The target is a phage head closure protein from Chitinophaga.

Target sequence: MIGGMQQRITFLAPVSTAVGGGGSETTYTDVLTDWCRAKPLKASRELVEYQTALKTGYRFTIRQWKGWQPDKSMLISYNGQKYTINSILPDTDKGVWFWHIVGVEQQQNG

Starting antibody Fv, with VH and VL each numbered sequentially: VH: QVQLQESGPGLVEPSGTLSLTCAVSGGSSDDLWIWTWVRQTPGTGLEWIGEISSEPDTLYNPSLKSRVTISVDKSKNQFSLKLSSVIAADTAAYYCARGTPKHPPFEYWGQGTLVTVSS VL: DIQMTQSPSSLSASVGDRVSITCRASQNINKQLNWYQQKPGKAPKLLINAATKLQSGVPSRVSGSGSGTDFTLTISSLQSEDFATYYCQQDYNLPPTFGQGTKVEIK

Predicted starting complex, target first:
Amino acid sequence: MIGGMQQRITFLAPVSTAVGGGGSETTYTDVLTDWCRAKPLKASRELVEYQTALKTGYRFTIRQWKGWQPDKSMLISYNGQKYTINSILPDTDKGVWFWHIVGVEQQQNG
Amino acid sequence: QVQLQESGPGLVEPSGTLSLTCAVSGGSSDDLWIWTWVRQTPGTGLEWIGEISSEPDTLYNPSLKSRVTISVDKSKNQFSLKLSSVIAADTAAYYCARGTPKHPPFEYWGQGTLVTVSS
Amino acid sequence: DIQMTQSPSSLSASVGDRVSITCRASQNINKQLNWYQQKPGKAPKLLINAATKLQSGVPSRVSGSGSGTDFTLTISSLQSEDFATYYCQQDYNLPPTFGQGTKVEIK
Repeated sequence: MIGGMQQRITFLAPVSTAVGGGGSETTYTDVLTDWCRAKPLKASRELVEYQTALKTGYRFTIRQWKGWQPDKSMLISYNGQKYTINSILPDTDKGVWFWHIVGVEQQQNG
Repeated sequence: QVQLQESGPGLVEPSGTLSLTCAVSGGSSDDLWIWTWVRQTPGTGLEWIGEISSEPDTLYNPSLKSRVTISVDKSKNQFSLKLSSVIAADTAAYYCARGTPKHPPFEYWGQGTLVTVSS
Repeated sequence: DIQMTQSPSSLSASVGDRVSITCRASQNINKQLNWYQQKPGKAPKLLINAATKLQSGVPSRVSGSGSGTDFTLTISSLQSEDFATYYCQQDYNLPPTFGQGTKVEIK
């Protein structure tokens, strides 16, 4: 598992800031950058049939860090694109703990 | 302030094992950290060897993976490099360095130590 | 592995000159490029991370720019302490790799 960590991933956490008129604004702040394994989600025929535009998705694998964990409010920055987090599952392989995270491309041009 | 100091034999026979230790002083032991070995030759420049994290987990340069082991001794606040089956091309200055997941890349470096593989 | 090619390999300049060093990656690395300065007998010193983010204690005459495959380190007015060798390094893909270096010498 660790030997397959070939790509760089960054997690972004939302920060809400008050603005004039009683509203708030959400921005995102880098909170962790690490090596990961990124496996493309295989587009199935069923997924194509449910969507008019095929979205890019990945299963990311990262090591667990004591005192930090991902949550679904965060975004992933990977390979120049942003991804929303759909699932987060723990796993272990040979005594090393991992997060398996499914991210789906946020349709954002930038 | 985090301080790093490499130590070990400066001379290694061909086919032997290069063995270095990086002593760490200062800094907090409760942090997420990544300790790294990098080497440098005049001809090939800087080359990342591998890293060990606070968990600990290791990552190695694929070109060296079959010969390299990085380990940590938390009781001595030290981490080590072993490179087996050395050849003349492994002659280099060896550096240890420190980073964190929040502050990549490596901001603290040791002074370096020259290791010569003599024929 | 991602190849990092620096240009020029060396340059001669005088105090007060503006110098630029380029670094080209063999593939898109977004902004995941770092710059180091190294003086003889010393370890590298981190100057810039993420292509443009100046490290604490680095003078403002040093700047970085670029994204994708082409990156530049600029020193706007060279000082005597700036004579050194400069390296770029990508941390986009494993293994992280370094350029071959650019030596900045006094004319």

Every structure and every effect on binding described here is computed, not measured.

We begin with two substitutions, VH proline 104 to leucine and VL leucine 94 to tyrosine, and predicted affinity decreases sharply against the starting design, our incumbent. VL Leu94, in CDR-L3, rests against the target's Gln6 and Trp35 and shares a backbone hydrogen bond with Gln6. VH Pro104, in CDR-H3, has no consistent contact. The altered antibody cannot be placed reliably on the target, and this pair alone does not tell us which change is responsible.

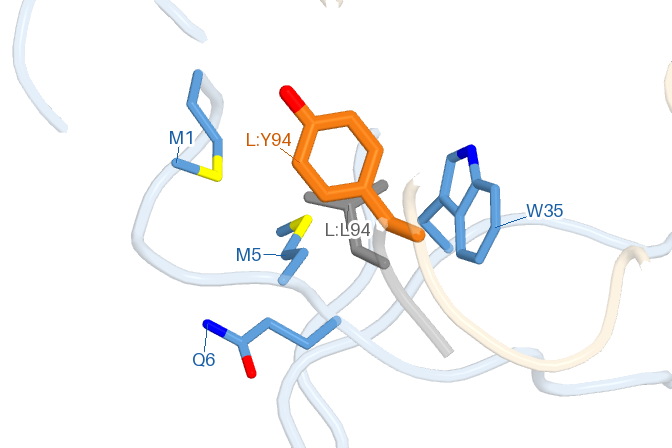
VL leucine 94 to tyrosine, with the old side chain gray, the new one orange, and the target's Met5, Gln6 and Trp35 blue. Each close-up shows one of several predicted models, with close polar atoms joined by dashes; the discussion ignores those that don't recur across predictions.

Next come VH serine 53 to glutamine and VL glutamine 32 to aspartate. Predicted affinity again decreases greatly. In the incumbent, VH Ser53 in CDR-H2 lies against the target's Trp65, and VL Gln32 in CDR-L1 against its Arg8. An aspartate near an arginine sounds attractive, but no dependable complex emerges. The longer glutamine may crowd Trp65, though neither substitution is tested separately.

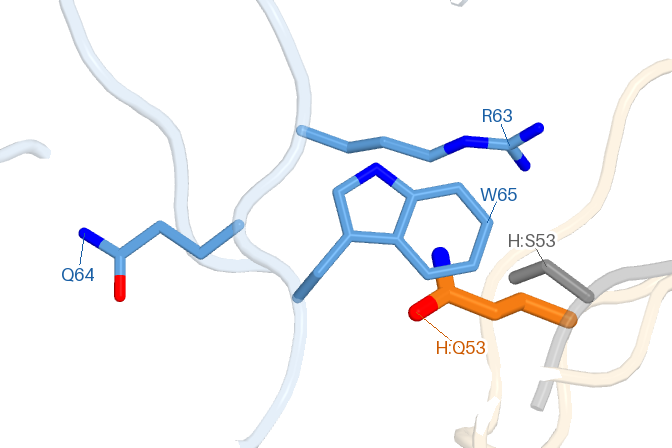
VH serine 53 to glutamine, beside the target's Arg63, Gln64 and Trp65.

Changing VH lysine 102 to glycine brings a large decrease in predicted affinity. This CDR-H3 lysine only grazes the target's Val31, yet without it the binding mode becomes uncertain. The contacts do not explain that. Glycine frees the backbone, so one possibility is that the loop holds its shape less well.

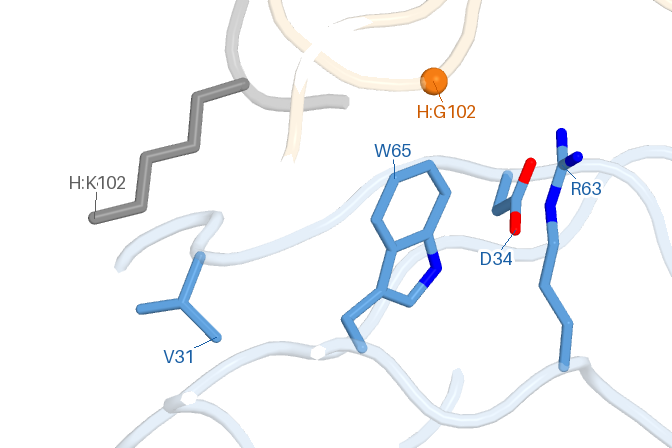
VH lysine 102 to glycine, overlaid on the incumbent's pose near the target's Val31, Asp34 and Trp65.

Now take VL leucine 94 to tyrosine by itself: predicted affinity decreases steeply. Where leucine fits against the target's Gln6 and Trp35, tyrosine leaves no trustworthy arrangement. This substitution is therefore damaging without the VH change that accompanied it earlier. A broad, rigid ring probably fits poorly in this space.

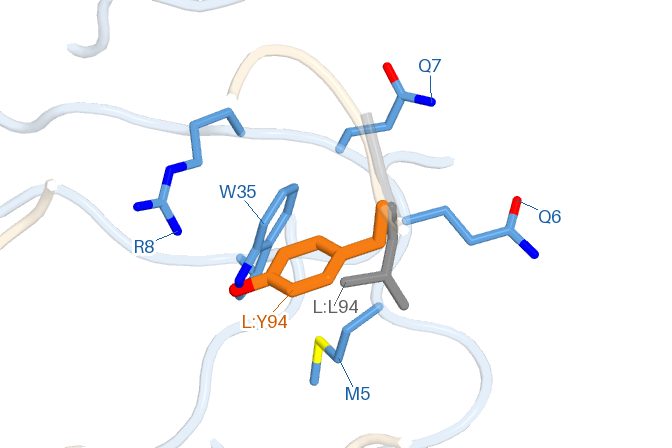
VL leucine 94 to tyrosine, overlaid on the incumbent's pose with the target's Gln6, Gln7, Arg8 and Trp35.

With VH glutamate 55 to tryptophan, predicted affinity decreases by a wide margin. The glutamate, in CDR-H2, leans on the target's Trp65, whereas the tryptophan meets Lys66 instead. Elsewhere, VH Asp57 loses its packing against the target's Arg63, as does VL Tyr92 against Asn79. Losses on both chains suggest that the bulky ring shifts how the whole antibody sits.

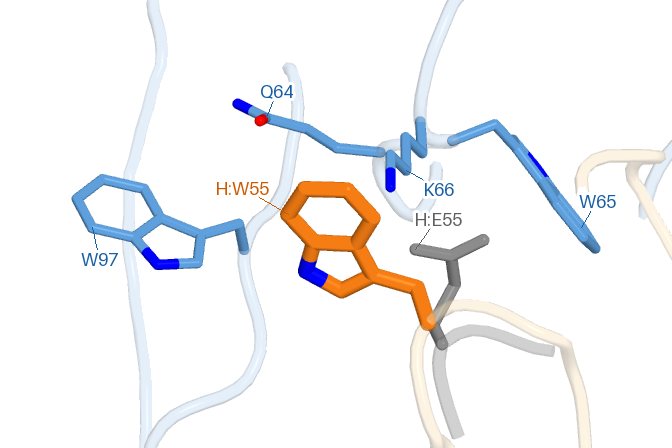
VH glutamate 55 to tryptophan, with the target's Gln64, Trp65 and Lys66.

The next design changes VL asparagine 30 to leucine, and the decrease in predicted affinity is large. This CDR-L1 asparagine just brushes the target's Asn79 and Gly80, and the leucine version has no well-defined position on the target. Such light contact hardly accounts for the loss, although a polar amide may suit this polar turn better than a hydrocarbon does.

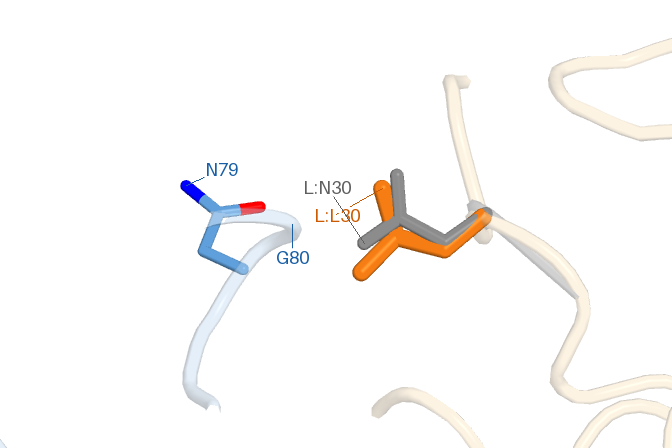
VL asparagine 30 to leucine, overlaid on the incumbent's pose beside the target's Asn79 and Gly80.

Pairing VH glutamate 55 to tyrosine with VH proline 101 to histidine decreases predicted affinity greatly. The tyrosine spreads across the target's Gln64, Trp65 and Lys66. The histidine, in CDR-H3, keeps proline's contact with the target's Leu32 and its backbone hydrogen bond with Thr33, and adds a bond to the Val31 backbone, but gives up Trp65. VH Asp57 also gains a salt bridge to the target's Arg63, and VL Asn30 a hydrogen bond to Asn79. These gains leave the result unexplained. Perhaps proline's rigidity and its fit against Trp65 are worth more, but we cannot separate the substitutions.

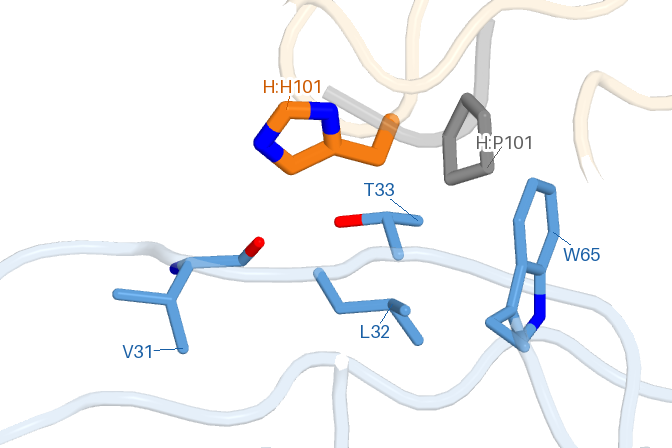
VH proline 101 to histidine, among the target's Val31, Leu32, Thr33 and Trp65.

After VL aspartate 91 to glutamate, predicted affinity is essentially unchanged. The aspartate, in CDR-L3, makes only glancing contact with the target's Arg8 and Trp35, while the longer glutamate reaches Arg8 to form a salt bridge. The cost of ordering a flexible charged side chain and stripping away its water may cancel the benefit. The starting design remains the incumbent.

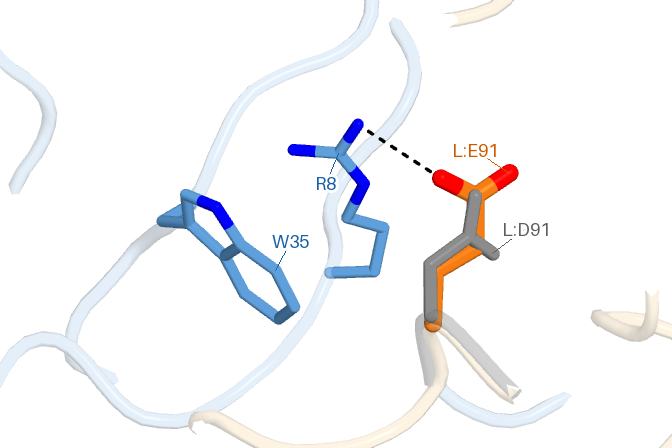
VL aspartate 91 to glutamate, next to the target's Arg8 and Trp35.

We turn to VH threonine 58 to phenylalanine with VL proline 96 to isoleucine. Predicted affinity decreases sharply. VH Thr58 scarcely reaches the target's Ile2, while VL Pro96 sits against Trp35. With both replaced, the complex is too uncertain to read. Losing the proline could reshape CDR-L3, or the new ring could disturb CDR-H2.

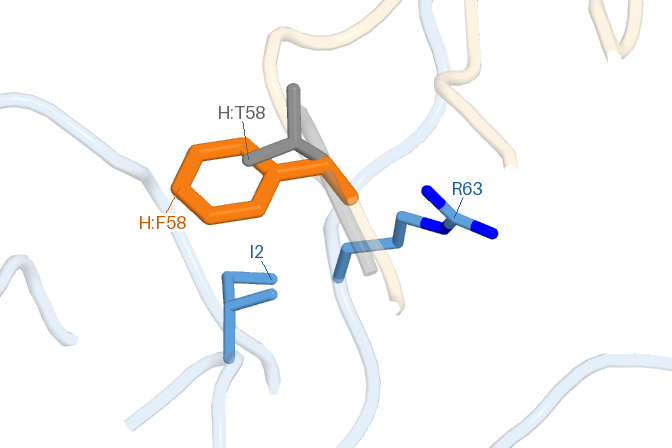
VH threonine 58 to phenylalanine, overlaid on the incumbent's pose near the target's Ile2 and Arg63.

For VH glutamate 51 to phenylalanine, the result is a large decrease in predicted affinity. This CDR-H2 glutamate has mixed surroundings: it forms a salt bridge with the target's Arg63 but lies near the negatively charged Asp34. Phenylalanine removes the charge, and no reliable pose remains. The salt bridge plausibly outweighs the repulsion, although the ring's bulk could also hurt.

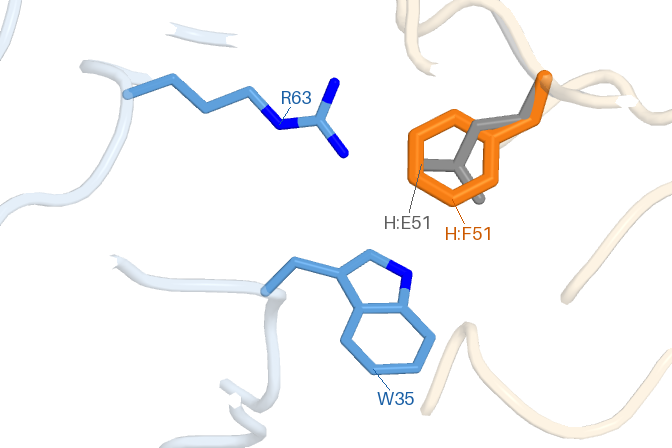
VH glutamate 51 to phenylalanine, overlaid on the incumbent's pose with the target's Trp35 and Arg63.

Changing VH leucine 32 to aspartate decreases predicted affinity severely. The leucine, in CDR-H1, gives the target's Trp65 a nonpolar surface to rest on, and the aspartate design finds no convincing placement. A short, charged side chain that prefers water is likely a poor partner for that ring.

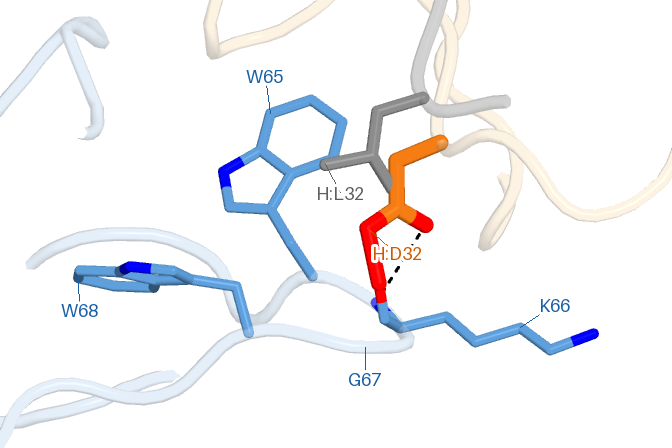
VH leucine 32 to aspartate, near the target's Trp65, Lys66 and Trp68.

VH leucine 32 to aspartate then returns alongside VH threonine 58 to serine, and predicted affinity still decreases greatly against the incumbent. This time we can read the complex. VH Asp32 does touch the target's Trp65, and VH Ser58 loses the threonine's faint contact with Ile2. Together, the two aspartate designs suggest that reaching Trp65 is not enough, and that this position needs suitable chemistry too.

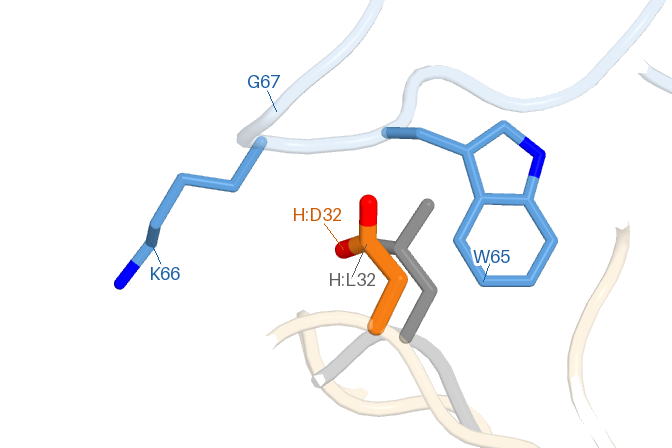
VH leucine 32 to aspartate, with the target's Trp65, Lys66 and Gly67.

Combine VH isoleucine 34 to leucine with VH leucine 59 to tyrosine, and predicted affinity decreases, though less drastically. VH position 34 stays against the target's Trp65. The tyrosine keeps leucine's contacts with the target's Ile2 and Trp35 and extends to Met5 and Arg63. VH Glu55 picks up the target's Lys66, while VH Asp57 loses Ile2. The ring may gain ground at its neighbor's expense, but either substitution could be responsible.

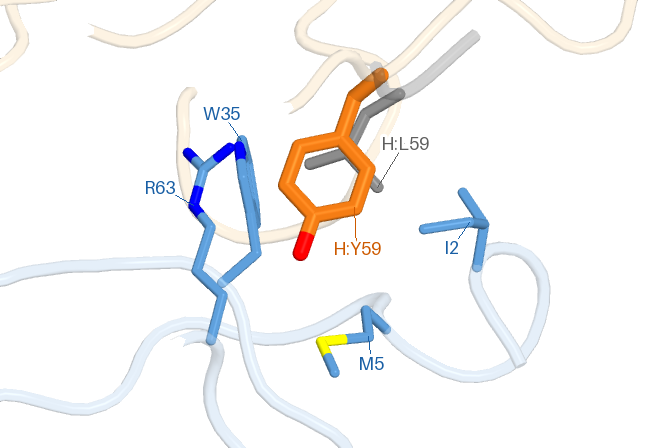
VH leucine 59 to tyrosine, among the target's Ile2, Met5, Trp35 and Arg63.

The next design combines VH leucine 32 to tyrosine with VL leucine 94 to methionine, and predicted affinity decreases greatly. Both leucines meet target tryptophans, VH Leu32 at Trp65 and VL Leu94 at Trp35 as well as Gln6. No credible complex forms, and the pair does not isolate either change.

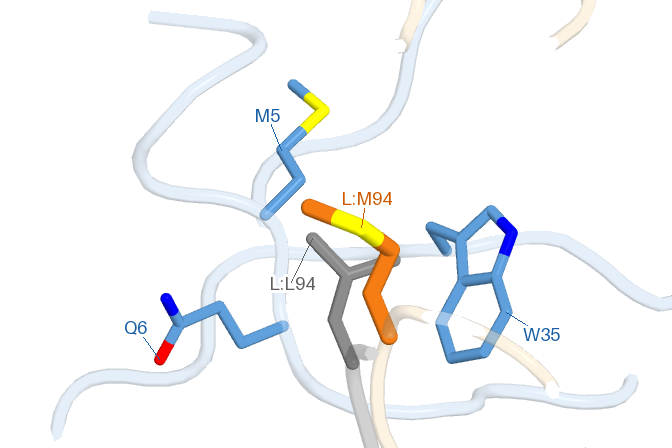
VL leucine 94 to methionine, beside the target's Met5, Gln6 and Trp35.

Back in CDR-H2, VH leucine 59 to proline produces a steep decrease in predicted affinity. Leucine spans the target's Ile2 and Trp35, and with proline the antibody's placement is unresolved. Proline has less reach and restricts the backbone, so it may both weaken this nonpolar patch and distort CDR-H2.

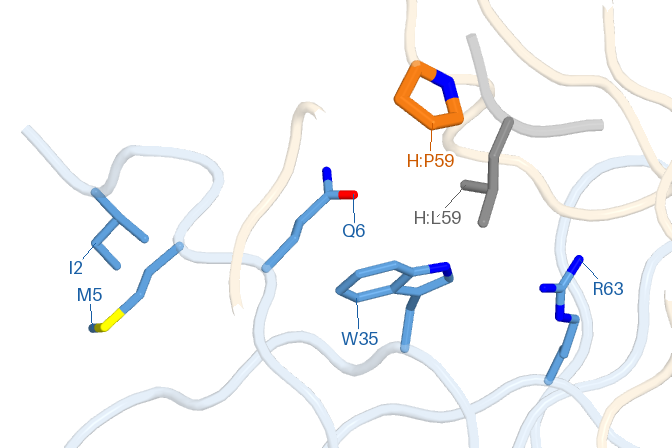
VH leucine 59 to proline, near the target's Ile2, Trp35 and Arg63.

Next come VL tyrosine 92 to aspartate and VL leucine 94 to methionine. Predicted affinity increases, and this design becomes the incumbent. Methionine preserves the backbone hydrogen bond with the target's Gln6 and the fit against Gln6 and Trp35. The aspartate gives up tyrosine's backbone bond with Arg8 and its hold on Asn79, and only skims the target. Meanwhile, VL Asn30 gains a hydrogen bond to Asn79, and VH Glu55 gains packing and a backbone hydrogen bond with the target's Lys66. The benefit may come from this wider resettling, and neither substitution can claim it alone. Methionine is evidently acceptable here, which casts suspicion on VH Tyr32 in the earlier pair.

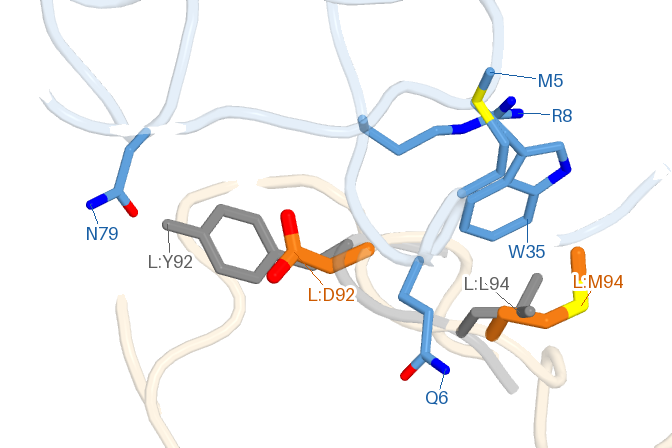
VL tyrosine 92 to aspartate and leucine 94 to methionine, with the target's Gln6, Arg8, Trp35 and Asn79.

On that background, VL aspartate 91 to asparagine increases predicted affinity again and is carried forward. In the incumbent it replaces, VL Asp91 has a salt bridge and a backbone hydrogen bond with the target's Arg8, and it contacts Trp35. Asparagine retains only the hydrogen bond. However, VH His103 gains a backbone bond with the target's Val31, and VH Glu55 now reaches Gln64. Removing a negative charge next to the new VL Asp92 may ease repulsion in the loop and let the antibody sit better.

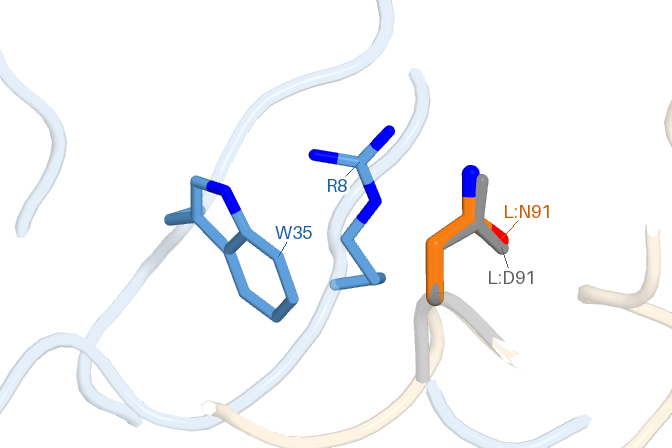
VL aspartate 91 to asparagine, next to the target's Arg8 and Trp35.

With VH glutamate 51 to isoleucine and VL asparagine 30 to glutamine, predicted affinity decreases sharply, so the incumbent stands. Isoleucine cannot make the salt bridge to the target's Arg63, and glutamine lengthens a side chain that already touches and hydrogen bonds with Asn79. The resulting pose is unreliable. This echoes the earlier loss of VH Glu51, although the VL change may contribute.

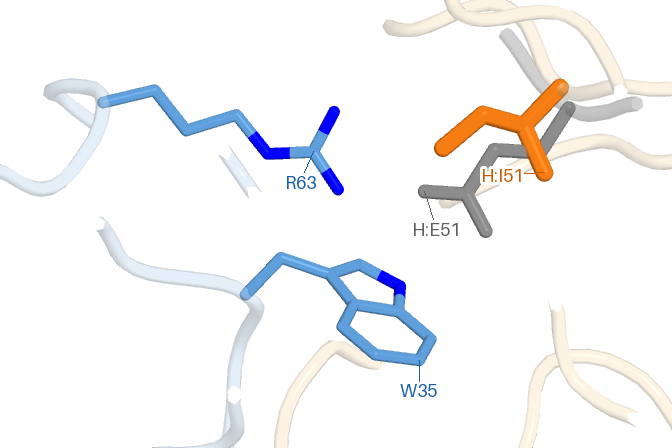
VH glutamate 51 to isoleucine, overlaid on the incumbent's pose with the target's Trp35 and Arg63.

The best design overall thus carries three substitutions, all in CDR-L3: VL aspartate 91 to asparagine, tyrosine 92 to aspartate and leucine 94 to methionine. Its predicted affinity is far above that of the start, and its interface is modelled with confidence.

Final sequence: VH: QVQLQESGPGLVEPSGTLSLTCAVSGGSSDDLWIWTWVRQTPGTGLEWIGEISSEPDTLYNPSLKSRVTISVDKSKNQFSLKLSSVIAADTAAYYCARGTPKHPPFEYWGQGTLVTVSS VL: DIQMTQSPSSLSASVGDRVSITCRASQNINKQLNWYQQKPGKAPKLLINAATKLQSGVPSRVSGSGSGTDFTLTISSLQSEDFATYYCQQNDNMPPTFGQGTKVEIK

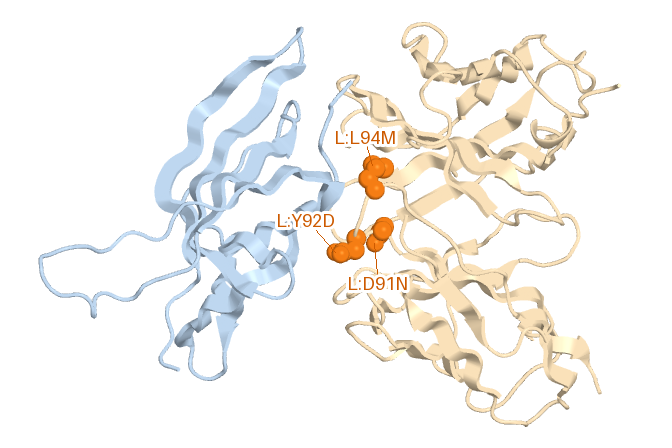
The whole final complex, with the target pale blue, the binder pale orange, and side chains that differ from the start as orange spheres.

So what does this target want? The predictions favor close, mostly nonpolar packing around two of its tryptophans. Trp65 is met by VH Leu32, Ile34 and Pro101, together with the small Ser53 and with Glu55. Trp35 is met by VH Leu59, VL Pro96 and a nonaromatic hydrophobic side chain at VL position 94, methionine in the best design.

Around those patches, the predictions favor backbone hydrogen bonds to the target's strands: VL Asn91, Asp92 and Met94 engage Arg8 and Gln6, with the bond at position 92 restored in the final complex, while VH Pro101 and His103 engage Thr33 and Val31. They also favor keeping VH Glu51 opposite the target's Arg63, VL Asn30 beside Asn79, and a neutral amide at VL position 91 once position 92 is acidic. VL Lys53 adds a salt bridge to the target's Asp30.

They disfavor aromatic replacements at VH positions 51 and 55 or VL position 94, an acid at VH position 32, proline at VH position 59 and glycine at VH position 102. Extra contacts at a substituted residue are a poor guide here: the two designs that increase predicted affinity keep both tryptophans covered and gain their new hydrogen bonds elsewhere in the interface.